# Side-chain swaps in a minibinder against a TfoX N-terminal domain protein

The target was a TfoX N-terminal domain-containing protein from Rhodobacterales.

Target sequence: MAYDEGLAELLRSDLSELGDVAEKKMFGGLCFMVGGHMTCLASADHGMVRVGKQAEAAALEIAGVSPMQRTGRRMPGFVEVTPEALADDRIRADLLAMALAFVRSLPPK

Starting binder, 87 residues: MSVAGALRILREIQARLRAIKRFRKDAPGEVDFEAFAAEFVRLDNTVTFLLNEFKDDKDMQRKAKYVMNQLYEVYLEILAQEDEANQ

Modelled complex:
């Protein structure tokens, strides 16, 4: 299963100056692990960003961002992002800043 | 591998995911996230193998992608519960 390599490259580039970033093929997409924590993912038709519960409401105000859900059950702390929104440099930077703030608050892995 | 064998493997993965969800509902403080993460990697690898093995079979692609979405959902549910415990 292929993920959108263009979206993946944008995420990779934005995260490139950080230390301790690993890439894992998961869920048929490319997942970025920061300090061992799942942070974001590029799939074939969407992005996922782990913003955490506190930042979720703010993330949902951004155009192209919606609650993450697959069988009608909402996944608190995760947002789904349209390819167009994830390709927008400002939207992507804002979402990644939220995600990094969240995962840096987690215990080290 | 046969199509029938692949479909059986997908059904076994779905059954395993249902068991994980039931166990977590019945014993919410007893989940070892490290052990689950290791099992998740094995399940993900198995579905990925089937996606690659049957890449020209549109029906298998649809079914395997659906199971991958279920795996995705269970994994995110576990992370969300871990986040709830830390908040």
């Amino acid at each position: 299963m292929a993920y959108d390599e263009g979206l993946a490259e944008l995420l990779r580039s934005d995260l490139s100056e950080l230390g301790d970033v690993a890439e894992k093929k998961m869920f048929g997409g490319l997942c970025f692990m920061v300090g061992g924590h799942m942070t974001c993912l590029a799939s074939a038709d969407h992005g996922m960003v782990r913003v955490g519960k506190q930042a979720e409401a703010a993330a949902l105000e951004i155009a192209g961002v919606s609650p993450m859900q697959r069988t009608g059950r909402r996944m608190p702390g995760f947002v789904e992002v349209t390819p167009e929104a994830l390709a927008d440099d400002r939207i992507r930077a804002d979402l990644l800043a939220m995600a990094l703030a969240f995962v840096r608050s987690l215990p080290p892995k | 591998m046969s199509v029938a064998g692949a479909l059986r493997i997908l059904r076994e993965i779905q059954a395993r995911l249902r068991a994980i969800k039931r166990f977590r509902k019945d014993a919410p403080g007893e989940v070892d996230f490290e052990a689950f993460a290791a099992e998740f990697v094995r399940l993900d690898n198995t579905v990925t193998f089937l996606l690659n093995e049957f890449k020209d079979d549109k029906d298998m692609q649809r079914k395997a992608k659906y199971v991958m979405n279920q795996l995705y959902e269970v994994y995110l549910e576990i992370l969300a519960q871990e986040d709830e415990a830390n908040q």

Every structure and every effect on binding described here was computed, not measured.

## Variant 1: L76Y

L76Y sharply lowered the binder's predicted affinity. On helix 3 of the starting design, L76 nestled among target M38, M68, M75 and F78. With tyrosine there, the binder could not be placed reliably on the target, leaving no new contacts to inspect. A longer, rigid side chain ending in a hydroxyl probably fitted this hydrophobic pocket poorly.

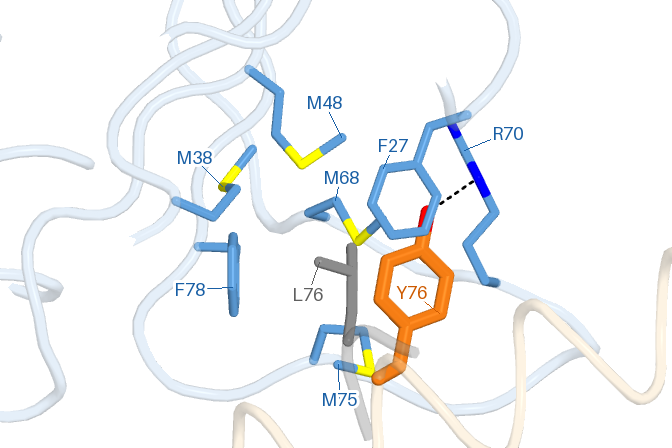
L76Y, with the old side chain in gray, the new one in orange and target residues, including M38, M68, M75 and F78, in blue. In every panel, a dashed line is a polar contact in that particular model; only those that persist from model to model count as bonds in the text.

## Variant 2: D44H

For this binder, D44H was predicted to hinder binding severely. D44, on helix 2, lay against target M26 and hydrogen-bonded to the backbone of target F27. The histidine variant gave no trustworthy complex. A bulkier, mostly neutral ring may have been a poor substitute for a compact carboxylate so near the target's main chain.

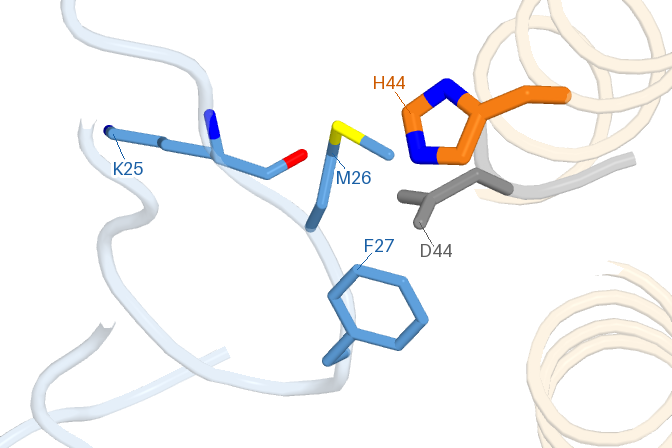
D44H beside target K25, M26 and F27.

## Variant 3: D44L

The binder bearing D44L was expected to engage the target less tightly than the running best, still the starting design. Leucine touched target F27 but gave up the backbone hydrogen bond and the contact with target M26, while binder L76 drew away from target M38. Leucine is branched much like aspartate, which suggested that a similar shape without the polar group was insufficient.

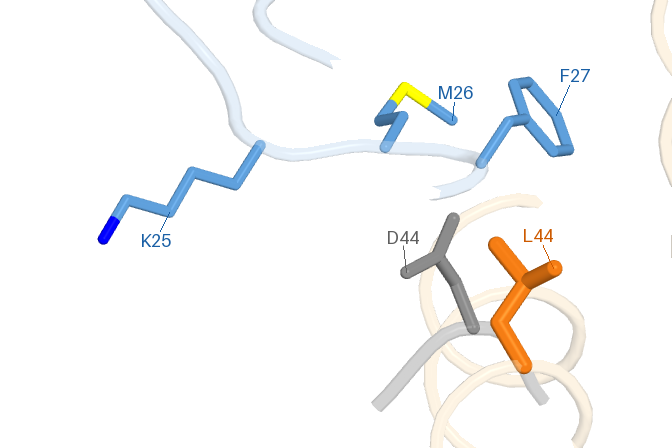
D44L with target K25, M26 and F27.

## Variant 4: A80D

Compared with the running best, A80D produced roughly equivalent binding in the prediction. On helix 3, A80 only grazed target P76 and F78, whereas aspartate formed a salt bridge with target K53. Binder D83 moved from target F102 to L106, and binder E73 and L79 lost their contacts with target M75 and F78, respectively. The lost packing may have offset the new charge pair, and the swap was not kept.

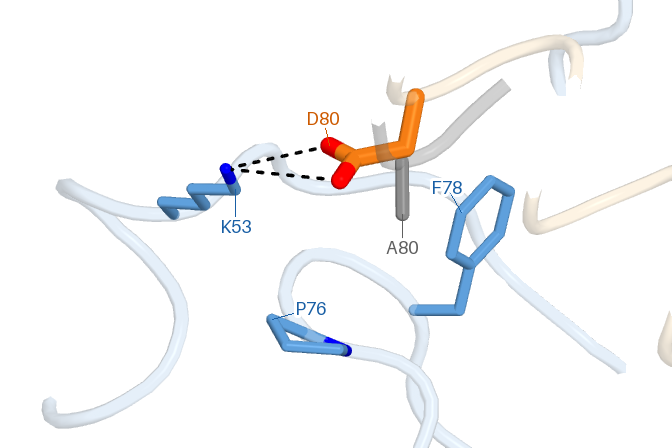
A80D near target K53, P76 and F78.

## Variant 5: E84Q

E84Q left predicted affinity about where it was. Near the end of helix 3, the salt bridge from E84 to target K53 dwindled to a glancing contact, while binder E77 picked up target R73. Salt bridges near water often contribute little overall, which could explain the tolerance. E84 was retained.

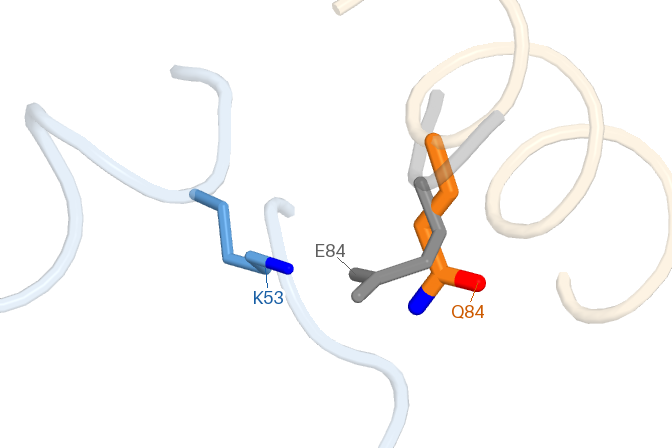
E84Q opposite target K53.

## Variant 6: L71A

For this binder, L71A helped computed binding. The leucine on helix 3 had scarcely reached target F27, yet the smaller alanine packed against it. Trimming the side chain plausibly let the ring settle closer to the helix.

Contacts also appeared from binder F33 to target K109 and from binder A37 and V41 to target K24, although binder L76 lost target M38. The L71A variant became the running best.

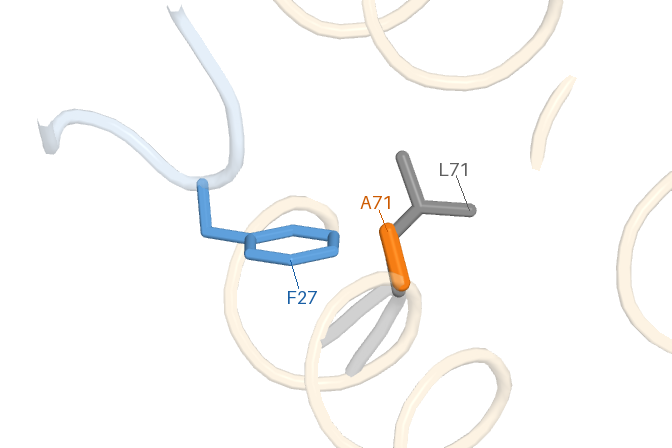
L71A next to target F27.

## Variant 7: F40V

The binder bearing F40V was predicted to engage the target far more tightly than the running best. Both phenylalanine and valine at this helix 2 position lay against target F27, so the visible differences were elsewhere. Binder D44 now packed against target F27 too, binder L76 regained target M38, and binder K65 reached target M1. The recently added contacts with target K24 and K109 disappeared.

A likely reading was that valine kept a hydrophobic surface for target F27 while leaving it more room between helices 2 and 3. F40V was carried forward alongside L71A.

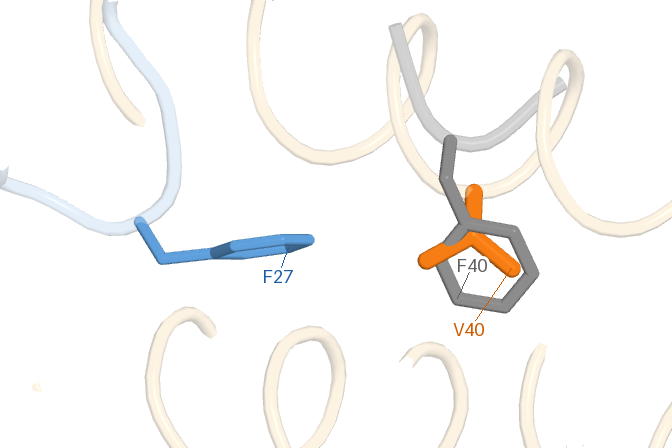
F40V at target F27, with the old binder superimposed on the new pose.

## Variant 8: Y72I

Set against the running best, Y72I produced much the same modelled binding. Y72, on helix 3, contacted target F27 and M68; isoleucine kept F27 and exchanged M68 for R70. Hydrogen bonds appeared from binder N52, N69 and E73 to the target's M1 backbone, R70 and T71 backbone, respectively. Meanwhile, binder A71 lost target F27 and binder L76 lost target M38. Gains and losses seemed to balance, and Y72 stayed.

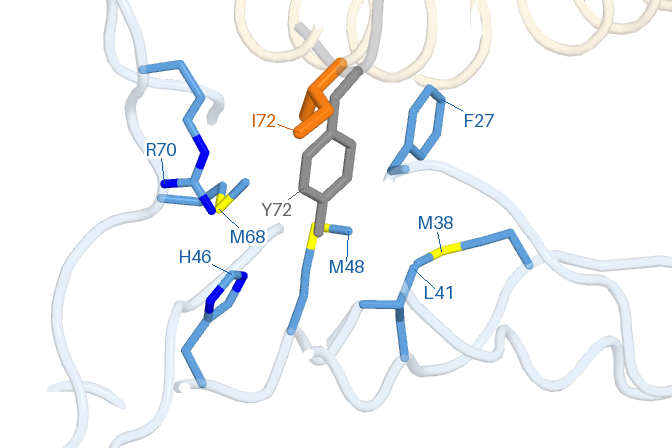
Y72I among target residues including F27, L41, M68 and R70.

## Variant 9: D44L

Made in the F40V/L71A binder, D44L greatly lowered predicted affinity. Leucine rested on target M26 and F27 but could not replace aspartate's hydrogen bond to the F27 backbone. Binder V40 and A71 both lost touch with that phenylalanine as well. The penalty was larger than in the starting design, perhaps because the swap now also disturbed the packing of those two small residues.

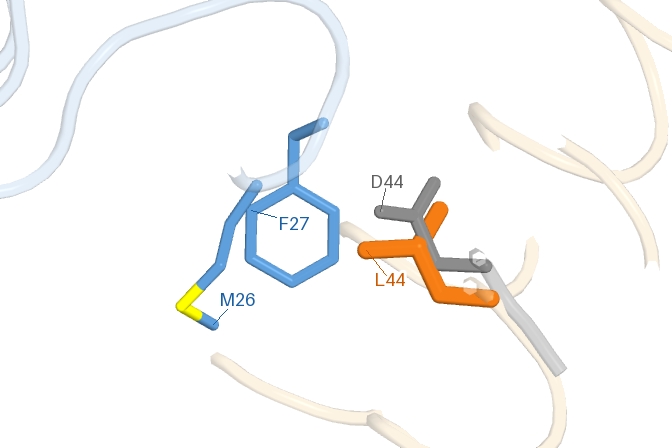
D44L against target M26 and F27.

## Variant 10: V40Y/E73D

For this binder, V40Y/E73D was computed to hinder binding badly. Beforehand, V40 sat against target F27, while E73 on helix 3 hydrogen-bonded to target T71 and leaned on target M75. Afterwards, no dependable binding arrangement emerged. Tyrosine may have crowded target F27, and the shorter aspartate may have fallen short of its partners, but the two effects could not be separated.

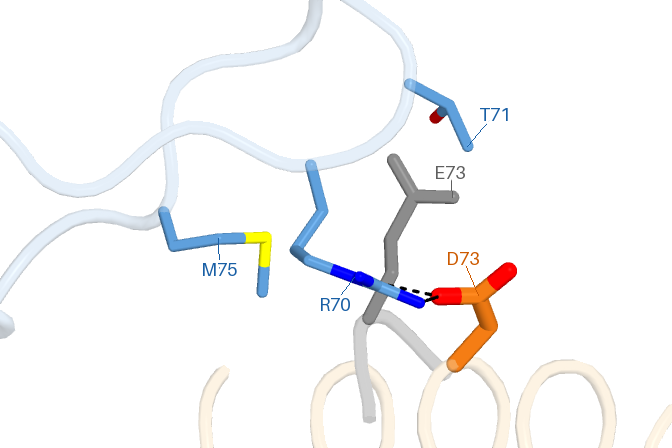
The E73D swap with target R70, T71 and M75.

## Variant 11: E34D/E73F

The binder bearing E34D/E73F was modelled as engaging the target more tightly than the running best. On helix 2, E34 had only brushed target K109, whereas D34 formed a salt bridge with it. F73 gave up the hydrogen bond to target T71 but spread across target M68, Q69, R70 and M75.

Aromatic rings pack well against methionines and the aliphatic stems of polar side chains, so either the broader packing or the new charge pair could have contributed. Neither swap was tested alone, and both entered the running best.

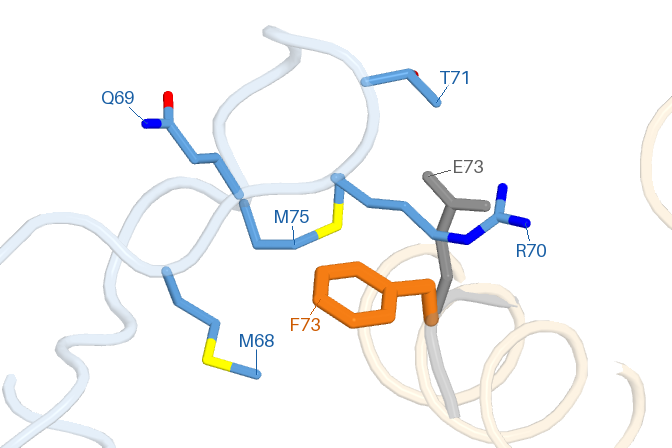
The E73F swap beside target M68, Q69, R70, T71 and M75.

## Variant 12: Y72F/N86Q

Relative to the running best, Y72F/N86Q gave about equivalent predicted binding. F72 preserved tyrosine's contacts with target F27, L41 and M68 and added target M48. At the tip of helix 3, Q86 rested on target P107, which asparagine had hardly reached. Binder L76 switched from target M38 to M48. The tyrosine hydroxyl appeared dispensable, but the added packing brought no clear benefit and the pair was dropped.

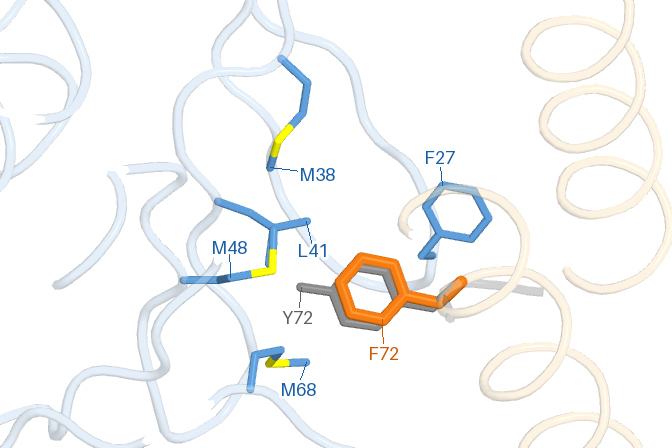
The Y72F swap among target F27, M38, L41, M48 and M68.

## Variant 13: D44Y

D44Y cut the binder's computed affinity steeply. Tyrosine kept aspartate's packing and backbone hydrogen bond with target F27, and it added a contact with target M26 and a hydrogen bond to the target G28 backbone. However, binder V40 and M68 came away from target F27, and binder V41 from target M26. The large ring may have made its own contacts while holding its neighbours off the target's loop.

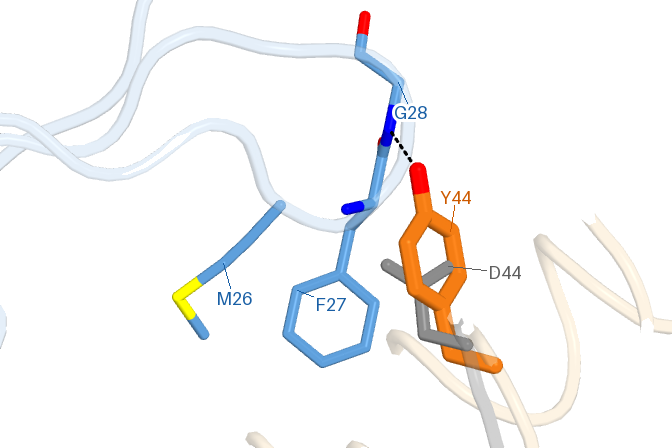
D44Y alongside target M26, F27 and G28.

## Variant 14: E84Q

For the running best at this stage, E84Q was essentially binding-neutral in the prediction. Glutamine replaced the salt bridge to target K53 with a hydrogen bond, and binder M68 gained a contact with target M1. As in the starting design, the negative charge seemed optional. The swap was not adopted.

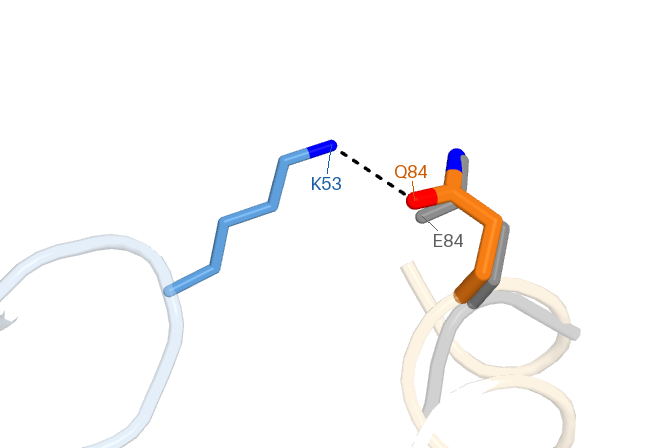
E84Q facing target K53.

## Variant 15: Y72H/Y75M

The binder bearing Y72H/Y75M was expected to hold the target less tightly than the running best. Both helix 3 positions still touched target F27, but H72 lost target L41 and M68, and binder M75 lacked tyrosine's contacts with target M26 and M38. Binder L76 shifted from target M38 to M48. Thinner coverage of this hydrophobic surface probably caused the decline, though neither swap could be blamed individually.

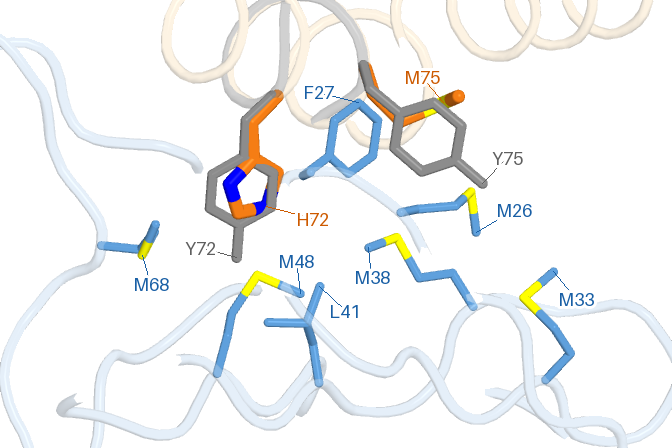
Y72H/Y75M with target residues including M26, F27, M38, L41 and M68.

## Variant 16: Q70K/Y72F

Compared with the running best, Q70K/Y72F produced similar computed binding. Binder position 70, on helix 3, only skimmed target R70 as either glutamine or lysine, so the added positive charge may have been too peripheral to matter. F72 again added target M48 to tyrosine's contacts, and binder L76 again traded target M38 for M48. Neither swap was kept.

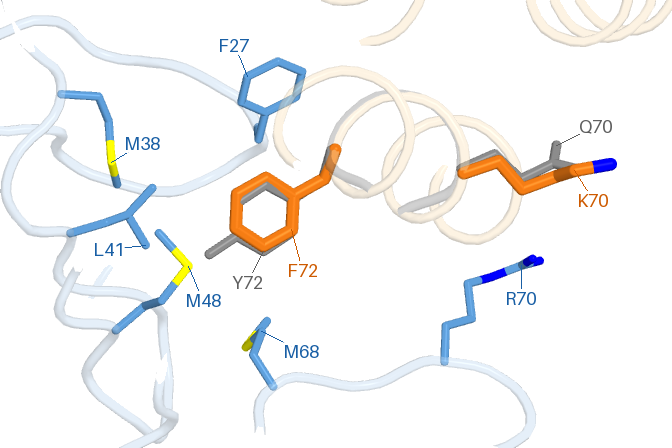
Q70K/Y72F with target residues including F27, L41, M48, M68 and R70.

## The resulting design

The best design overall carried E34D/F40V/L71A/E73F. It was predicted to bind far better than the starting design, and its interface was modelled with confidence.

Final sequence: MSVAGALRILREIQARLRAIKRFRKDAPGEVDFDAFAAEVVRLDNTVTFLLNEFKDDKDMQRKAKYVMNQAYFVYLEILAQEDEANQ

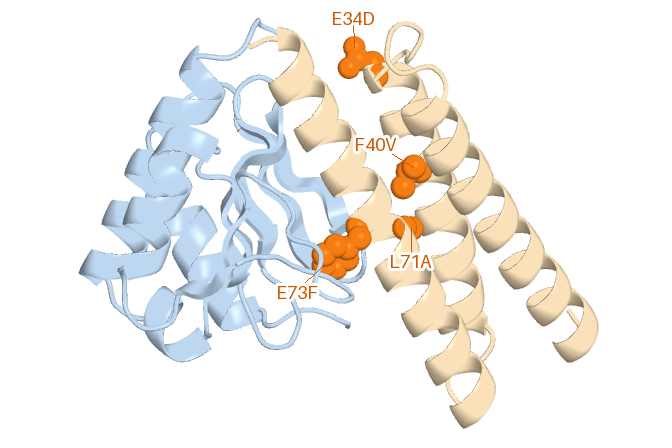
The whole final complex, with the target in pale blue, the binder in pale orange and the side chains that differ from the start as orange spheres.

## What this target wants from a binder

The predictions favored a hydrophobic cradle with room for target F27, lined by small residues at binder positions 40 and 71, here valine and alanine. Beside it they favored aspartate at binder position 44, hydrogen-bonded to the target's backbone. Histidine, leucine and tyrosine all fared worse there, even though tyrosine kept that bond, suggesting a need for a side chain both compact and polar.

On helix 3, the predictions favored hydrophobic coverage of the target's methionine-rich surface. Leucine suited binder position 76 much better than tyrosine, and binder L79 extended the packing to target M38 and F78. Binder position 72 accepted tyrosine, phenylalanine or isoleucine, while Y75 spanned target M26, F27 and M38. Phenylalanine at binder position 73 was favored together with aspartate at 34, which paired with target K109.

Making or removing a salt bridge to target K53 changed little. The changes to avoid, according to the predictions, were added bulk around target F27, replacement of binder D44, a large polar ring at binder position 76, and reduced hydrophobic coverage at binder positions 72 and 75 together.